# Mutating a minibinder against a YhcH/YjgK/YiaL family protein

The target was a YhcH/YjgK/YiaL family protein from Paenibacillaceae.

Target sequence: MIVGSISQWETQRQRMHPVLRKAIDYLAQQDMGTLEEGVYPVWGGELSARVMRYETKLKSEQPAEKHERYLDIHYVIEGEEIIGWKQDDGLNEPTQPYDAVNDFALYGDLQGERMMTLKPGMYMVLFPDDIHRPGLTESAVSKVRKVVMKVHVGLF

Starting minibinder: GSFTERDRMREIQILIPDPDEKNARKEAEKKLKKKGKRIKKIERDADPLNMPTGGMFLVTAEPVR

Folding the sequences together gives this model.
């Protein structure tokens, strides 16, 4: 997992793998005030951006998830959310086994899960071995606008 | 093709946050009419972020004449 802020991207981008650099450069170049909800191809069929609005949930209401074919880059435009994280150590039993059509497995409680608050301009890279629980709040339900970039593992 | 002609001929994908397919279709039609597009395909989006409501549709849209 990698966490950073777009405000520091010019310093960080030279240390990133070229595929991640292309994805995060896309985020840095958007006029986020006018970017509409939808799914945008960025580079062929293997790199896309999903622009979404949603409401945060309590941890008990949101499953954790893991992917195999794509990695995620979560980028908060407006609002804030907590993303739970646990690196897969092979000791967590999914509540829903891997769905190869939709590229996810679902998890309930995760022992040793860590919580990360993402504020506007922050990004979080989640590799296939990163089990993550996005969209969380510890208090009141709040609105978030975010980009989730999907990056096919075959680009690496 | 020209840049403008290529843009008019592109398929696009939009996300509609509504758990009911009939409502999502109506909302998609309104948004797409403004863009000169029509629904080619509508499918429930399986993104776990929207669980447990199942509350989003992925709409693939194509140009109208």

All structures and binding effects described here were computed, and none was measured in an experiment.

## L15M, M51R and P52A

The first design combined L15M, M51R and P52A, and predicted binding was weaker than at the start. Originally, the binder's strand residue Leu15 lay against target Gly38 and Val39. In the binder's third helix, Met51 touched target Phe104 and hydrogen-bonded through its backbone to target Lys57, which Pro52 grazed. The mutant could not be placed reliably, leaving the cause unclear.

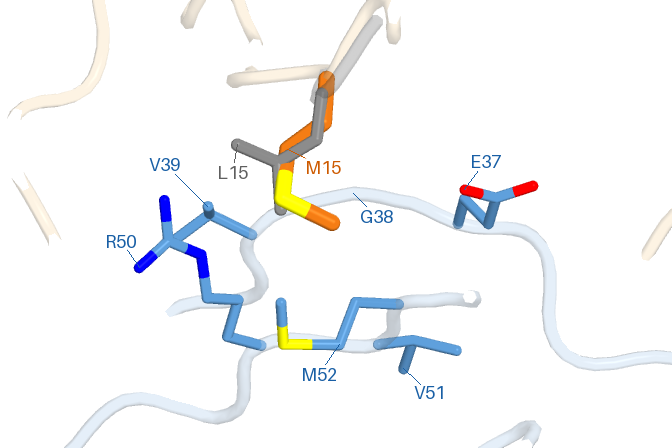
L15M near target Gly38, Val39 and Met52, with the old side chain gray, the new one orange and target residues blue. Throughout, dashed lines are the polar contacts of just the one model drawn; the text follows the consensus of the predictions, so the two can differ.

## L49Y

L49Y alone weakened predicted binding. Leu49, in the binder's third helix, had nestled against target Tyr54 and Pro134. Tyrosine's larger ring may have fitted poorly there, although no dependable structure emerged to show it.

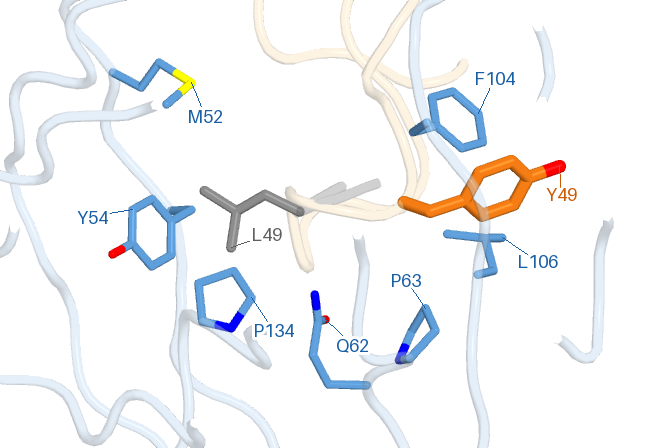
L49Y laid onto the earlier pose, near target Tyr54 and Pro134.

## M51L

With M51L, predicted binding became stronger. Leucine gave up methionine's contacts with target Lys57 and Phe104 and only brushed Leu106. However, binder Pro52 now settled against target Lys57 and Gln62, and binder Leu58 against target Val39, suggesting an indirect benefit. This became the best design so far.

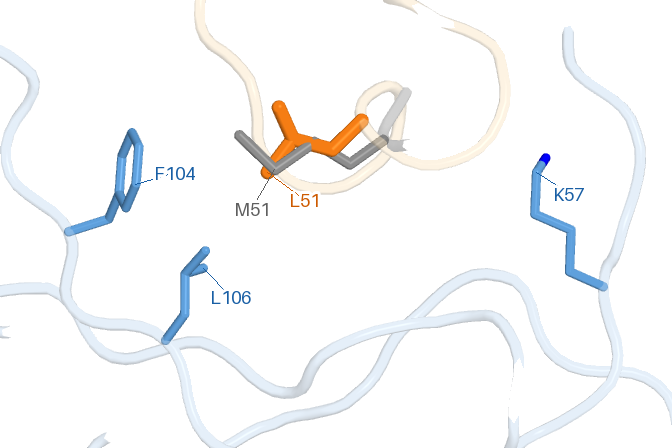
M51L beside target Lys57, Phe104 and Leu106.

## G54N

Adding G54N to that design made predicted binding weaker. The binder's loop residue Gly54 had no lasting target contact, and the mutant's position was uncertain, so contacts offered no explanation.

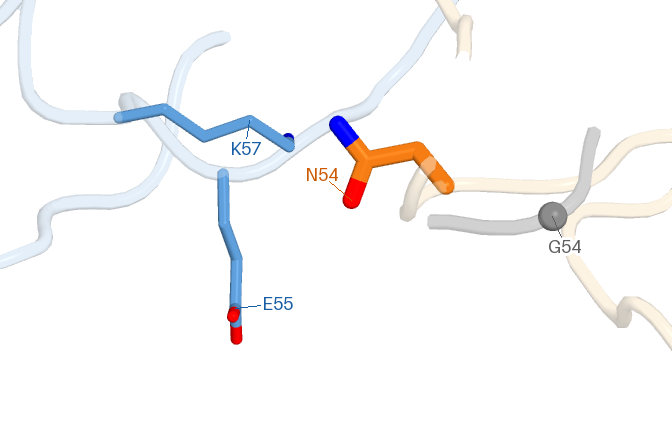
G54N laid onto the earlier pose, near target Glu55 and Lys57.

## P52A and T53A

The pair P52A and T53A gave weaker predicted binding. Binder Pro52 had rested against target Lys57, Gln62 and Pro63, whereas alanine offered only a backbone hydrogen bond to Lys57. Loop position 53 skimmed Lys57 either way. Reduced packing was a plausible cause, alongside losses elsewhere that included the salt bridge from binder Lys31 to target Glu37.

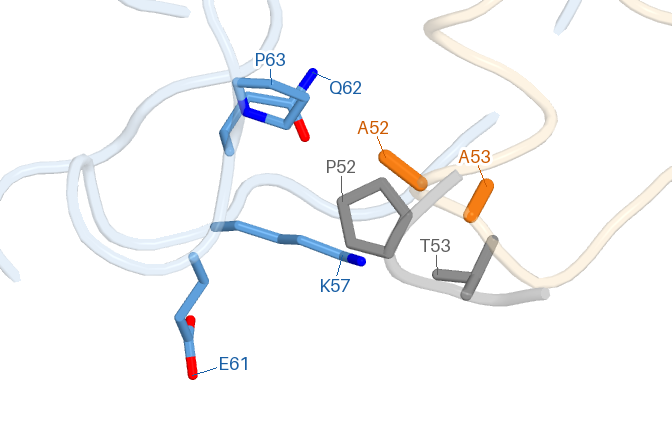
P52A and T53A with target Lys57, Gln62 and Pro63.

## L49K and P52Q

Predicted binding was much weaker with L49K and P52Q. The first mutation put a charge where leucine had met the largely nonpolar target residues Met52, Tyr54 and Pro134, and the second removed a well-packed proline. Either could have hurt, and the complex was too uncertain to inspect.

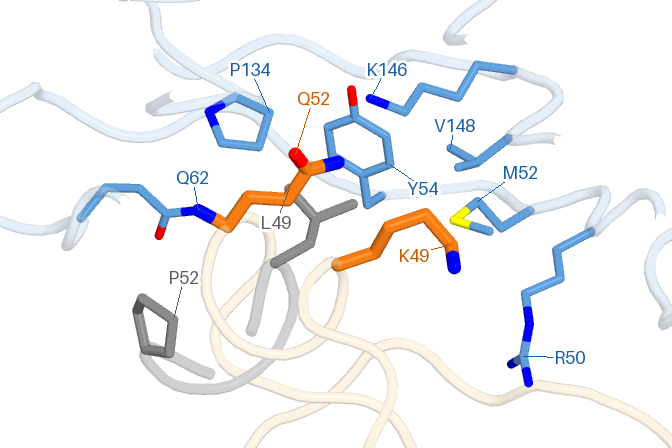
L49K and P52Q with target Met52, Tyr54, Gln62 and Pro134.

## L15I and K35L

Together, L15I and K35L greatly weakened predicted binding. Binder Leu15 had touched target Gly38, Val39 and Met52, while Lys35, in the binder's second helix, formed a salt bridge with target Glu36. Isoleucine branches closer to the backbone, and leucine cannot pair with a charge, so both sites may have suffered. No trustworthy binding arrangement was found.

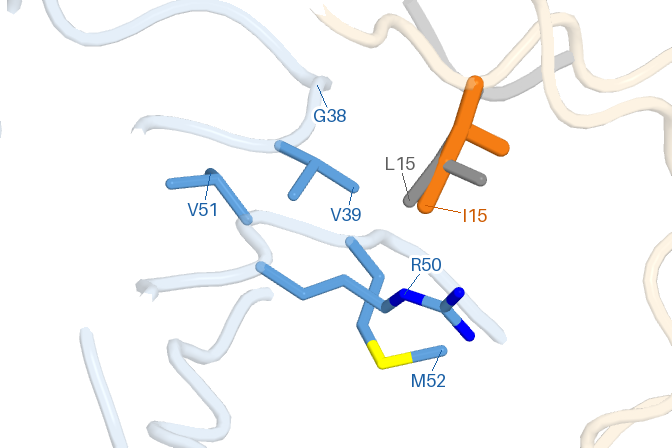
L15I beside target Gly38, Val39 and Met52.

## L15Y, L49Y and T53G

A design carrying L15Y, L49Y and T53G had much weaker predicted binding. Two leucines that lay against the target became bulky aromatics, and a loop threonine at the edge of target Lys57 became flexible glycine. Crowding was possible, but the new contacts could not be established.

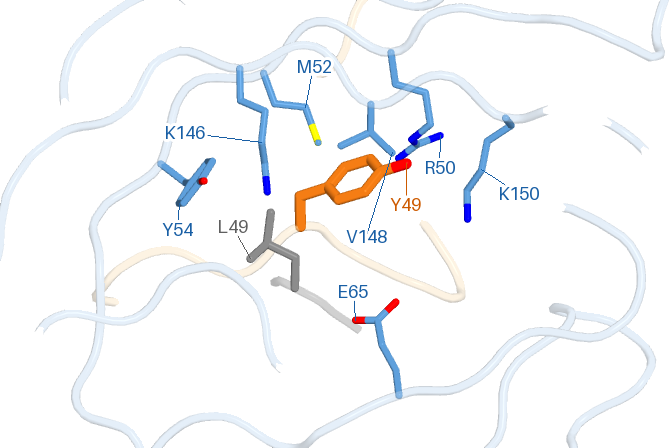
L49Y laid onto the earlier pose, near target Met52, Tyr54 and Val148.

## P17H, L51M and P52G

Combining P17H, L51M and P52G strengthened predicted binding. On the binder's first strand, Pro17 had hardly reached target Arg53, but histidine leaned on target Glu37 and hydrogen-bonded to it. The restored Met51 met target Leu106, while Gly52 lost proline's packing. The new contacts may have outweighed that loss and the broken salt bridge from binder Lys31 to Glu37. All three mutations were carried forward.

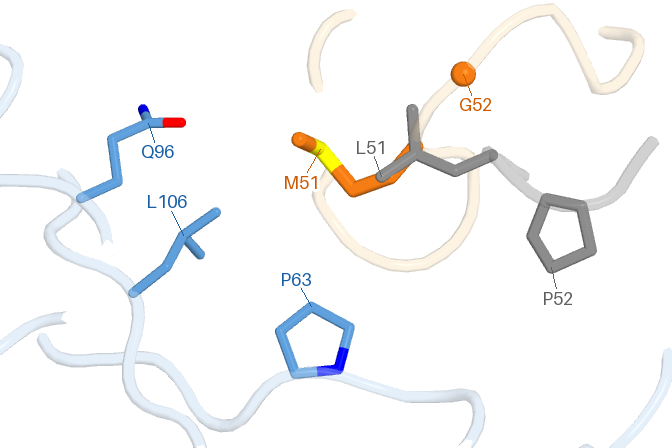
P52G and L51M near target Pro63 and Leu106, with the old binder laid onto the new pose.

## D47I

D47I left predicted binding far weaker. The binder's loop residue Asp47 had lain against target Arg50 and formed a salt bridge with it, despite sitting near the like-charged target Glu65. The mutant had no reliable placement, but losing that attraction probably cost more than removing the repulsion saved.

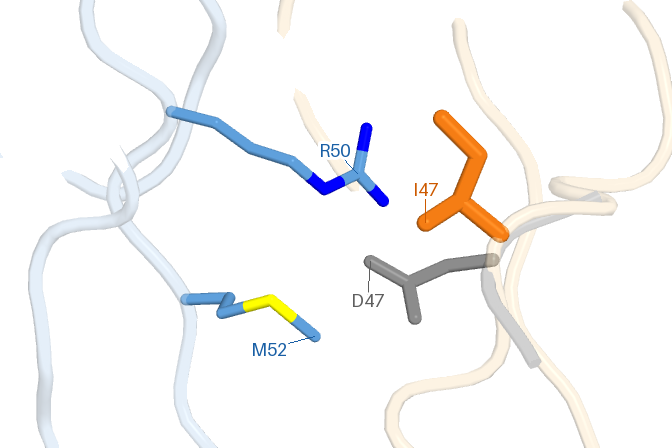
D47I laid onto the earlier pose, beside target Arg50 and Met52.

## H17K and G52P

After H17K and G52P, predicted binding was much weaker. Binder Lys17 hydrogen-bonded to the backbone of target Arg53, abandoning histidine's hold on Glu37. The returning proline only grazed target Lys57 and Glu61, without its earlier packing. This hinted that histidine mattered, though the two effects were not separated.

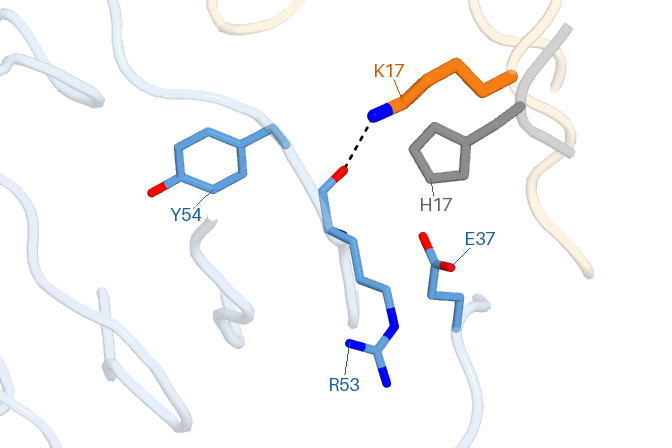
H17K with target Glu37, Arg53 and Tyr54.

## N50A and G54N

Pairing N50A with G54N produced stronger predicted binding. The mutated sites did not explain why: binder position 50 still just brushed target Met52, and position 54 still had no stable contact. Elsewhere, binder Asp47 no longer sat close to target Glu65, perhaps easing repulsion, though binder Leu49 lost a backbone hydrogen bond to target Lys57. Both mutations stayed, even though G54N alone had hurt an earlier design.

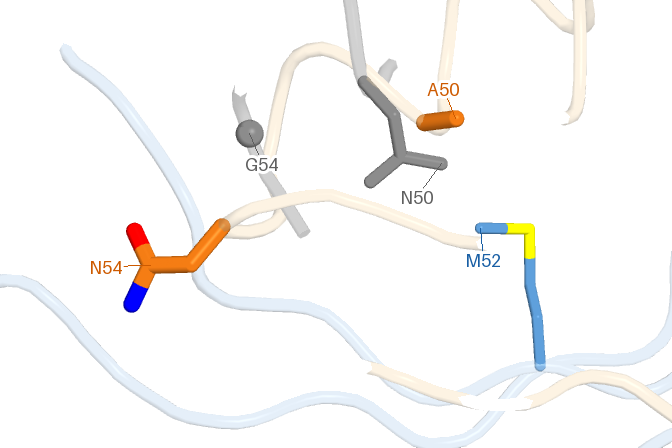
N50A and G54N with target Met52.

## P48D and A50Q

P48D and A50Q made predicted binding weaker. Pro48, in the binder's third helix, had fitted against target Glu65, Phe104 and Leu106. Aspartate held none of these contacts, plausibly because an acid suits neither nonpolar neighbors nor a glutamate. The binder shifted and its Gln50 reached Phe104, but its Leu15 and Leu49 both left target Met52.

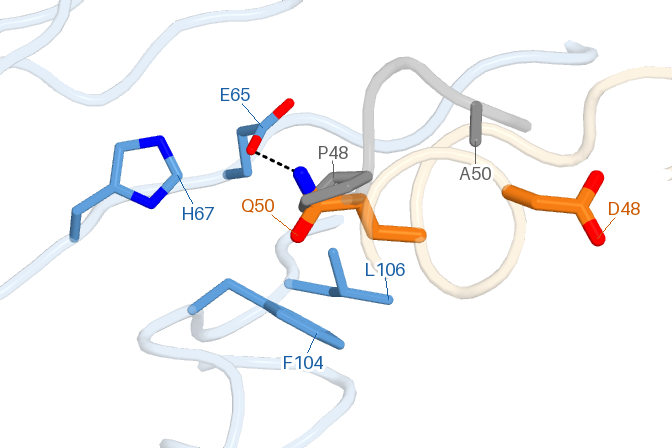
A50Q and P48D near target Glu65, Phe104 and Leu106, with the old binder laid onto the new pose.

## D45E and L49Y

Predicted binding weakened with D45E and L49Y. In the binder's loop, Glu45 preserved aspartate's salt bridge to target Arg50. Tyr49 kept leucine's partners and added target His74 and Lys146, hydrogen-bonding to the latter. Yet binder Asp47 lost its grip on Arg50, and Pro48 came off target Glu65. The larger side chains seemingly fitted at their neighbors' expense.

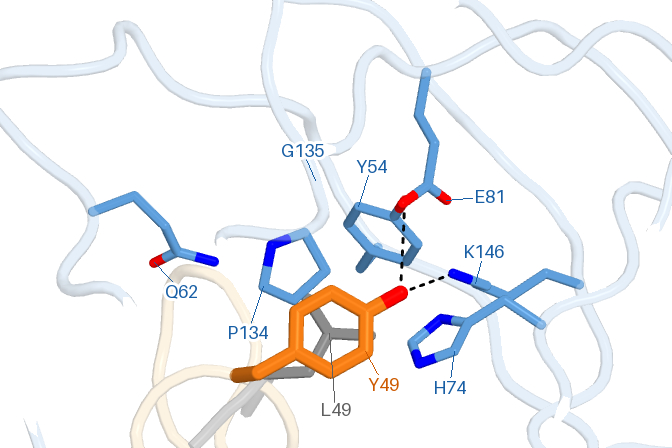
L49Y among target Tyr54, His74, Pro134 and Lys146.

## M51L and G52M

Introducing M51L and G52M made predicted binding stronger. Binder Leu51 kept the backbone hydrogen bond to target Lys57 but lost contact with Pro63. Where glycine had only skimmed the surface, the binder's new Met52 lay against target Tyr54, Thr56, Lys57, Gln62 and Gly135. Its long, flexible side chain probably filled unused space. Binder Asp47 also gained a salt bridge with target Lys150. The pair entered the best design so far together.

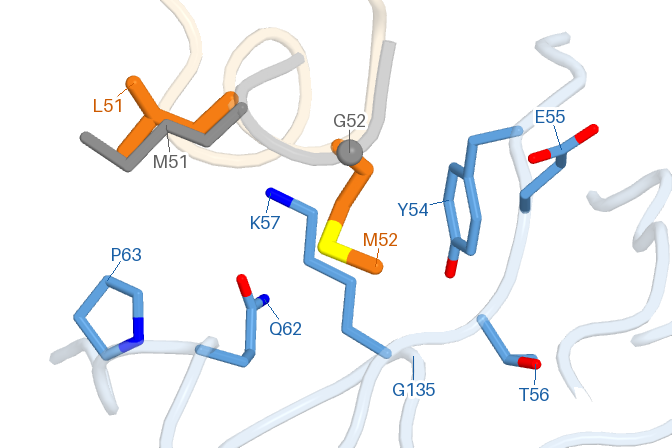
G52M and M51L with target Tyr54, Thr56, Lys57, Gln62 and Gly135.

## L49Y and M52A

L49Y with M52A sharply weakened predicted binding. Alanine replaced methionine's broad packing with just a backbone hydrogen bond to target Lys57. The binder shifted, and its Tyr49 left target Met52 and Pro134 for Gln62 and the backbone of Glu55, while staying on Tyr54. The salt bridge to target Lys150 also vanished, suggesting a poorly seated helix.

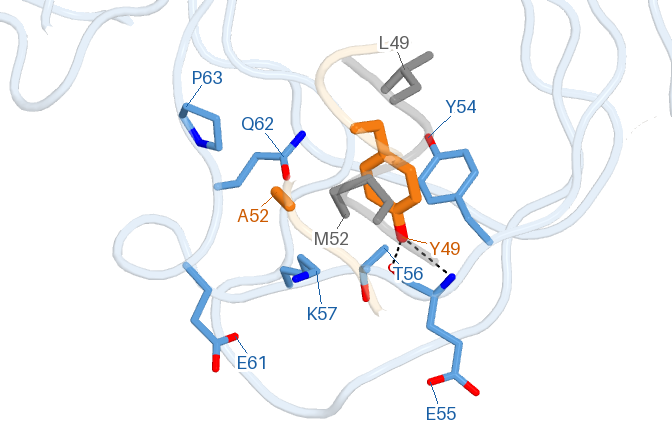
L49Y and M52A near target Tyr54, Glu55, Lys57 and Gln62.

## D45Y and L51W

The combination of D45Y and L51W gave far weaker predicted binding. Tyrosine removed a charge that had paired with target Arg50, and tryptophan added bulk where the binder's backbone had bonded to target Lys57. Both were plausible causes, but no credible complex was obtained.

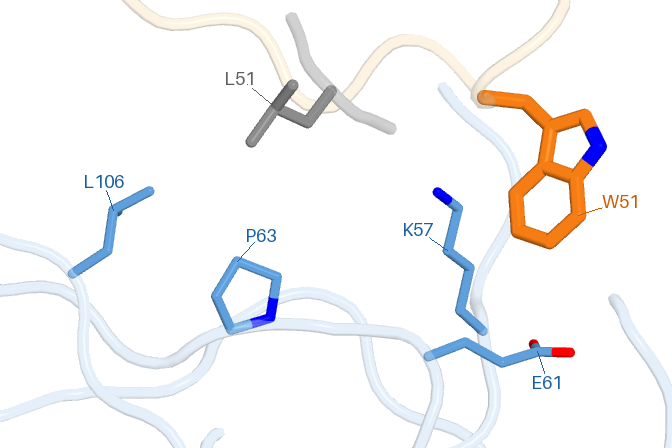
L51W laid onto the earlier pose, near target Lys57, Pro63 and Leu106.

## P17H, N50A, M51L, P52M and G54N together

The best design overall differed from the start by P17H, N50A, M51L, P52M and G54N. Its predicted binding was much stronger, and its interface was modelled with confidence.

Final sequence: GSFTERDRMREIQILIHDPDEKNARKEAEKKLKKKGKRIKKIERDADPLALMTNGMFLVTAEPVR

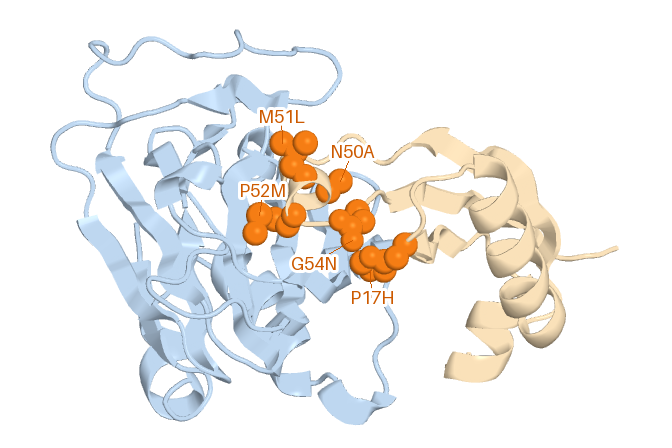
The whole final complex, with the target pale blue, the binder pale orange and side chains that differ from the start as orange spheres.

## What this target wants

The predictions favor acids at binder positions 45 and 47, facing target Arg50, with Asp47 also reaching Lys150. Beside them, they favor a nonpolar helix surface: binder Pro48 against target Phe104 and Leu106, Leu49 against target Met52, Tyr54 and Pro134, and methionine at binder position 52 lying between target Tyr54 and Gln62. Leucine or methionine can serve at binder position 51, whose backbone bonds to target Lys57.

At the other end of the interface, the favored design joins its Gln13 backbone to that of target Val39, rests Leu15 on target Gly38, and offers His17 to target Glu37 and Lys35 to target Glu36.

The predictions argue against replacing the salt-bridging residues with nonpolar ones, most directly at binder Asp47, and against tyrosine at position 49, which lost in every design that carried it. Charges at binder positions 48 and 49, and arginine or tryptophan at 51, also look unpromising, though each was tested only alongside other mutations.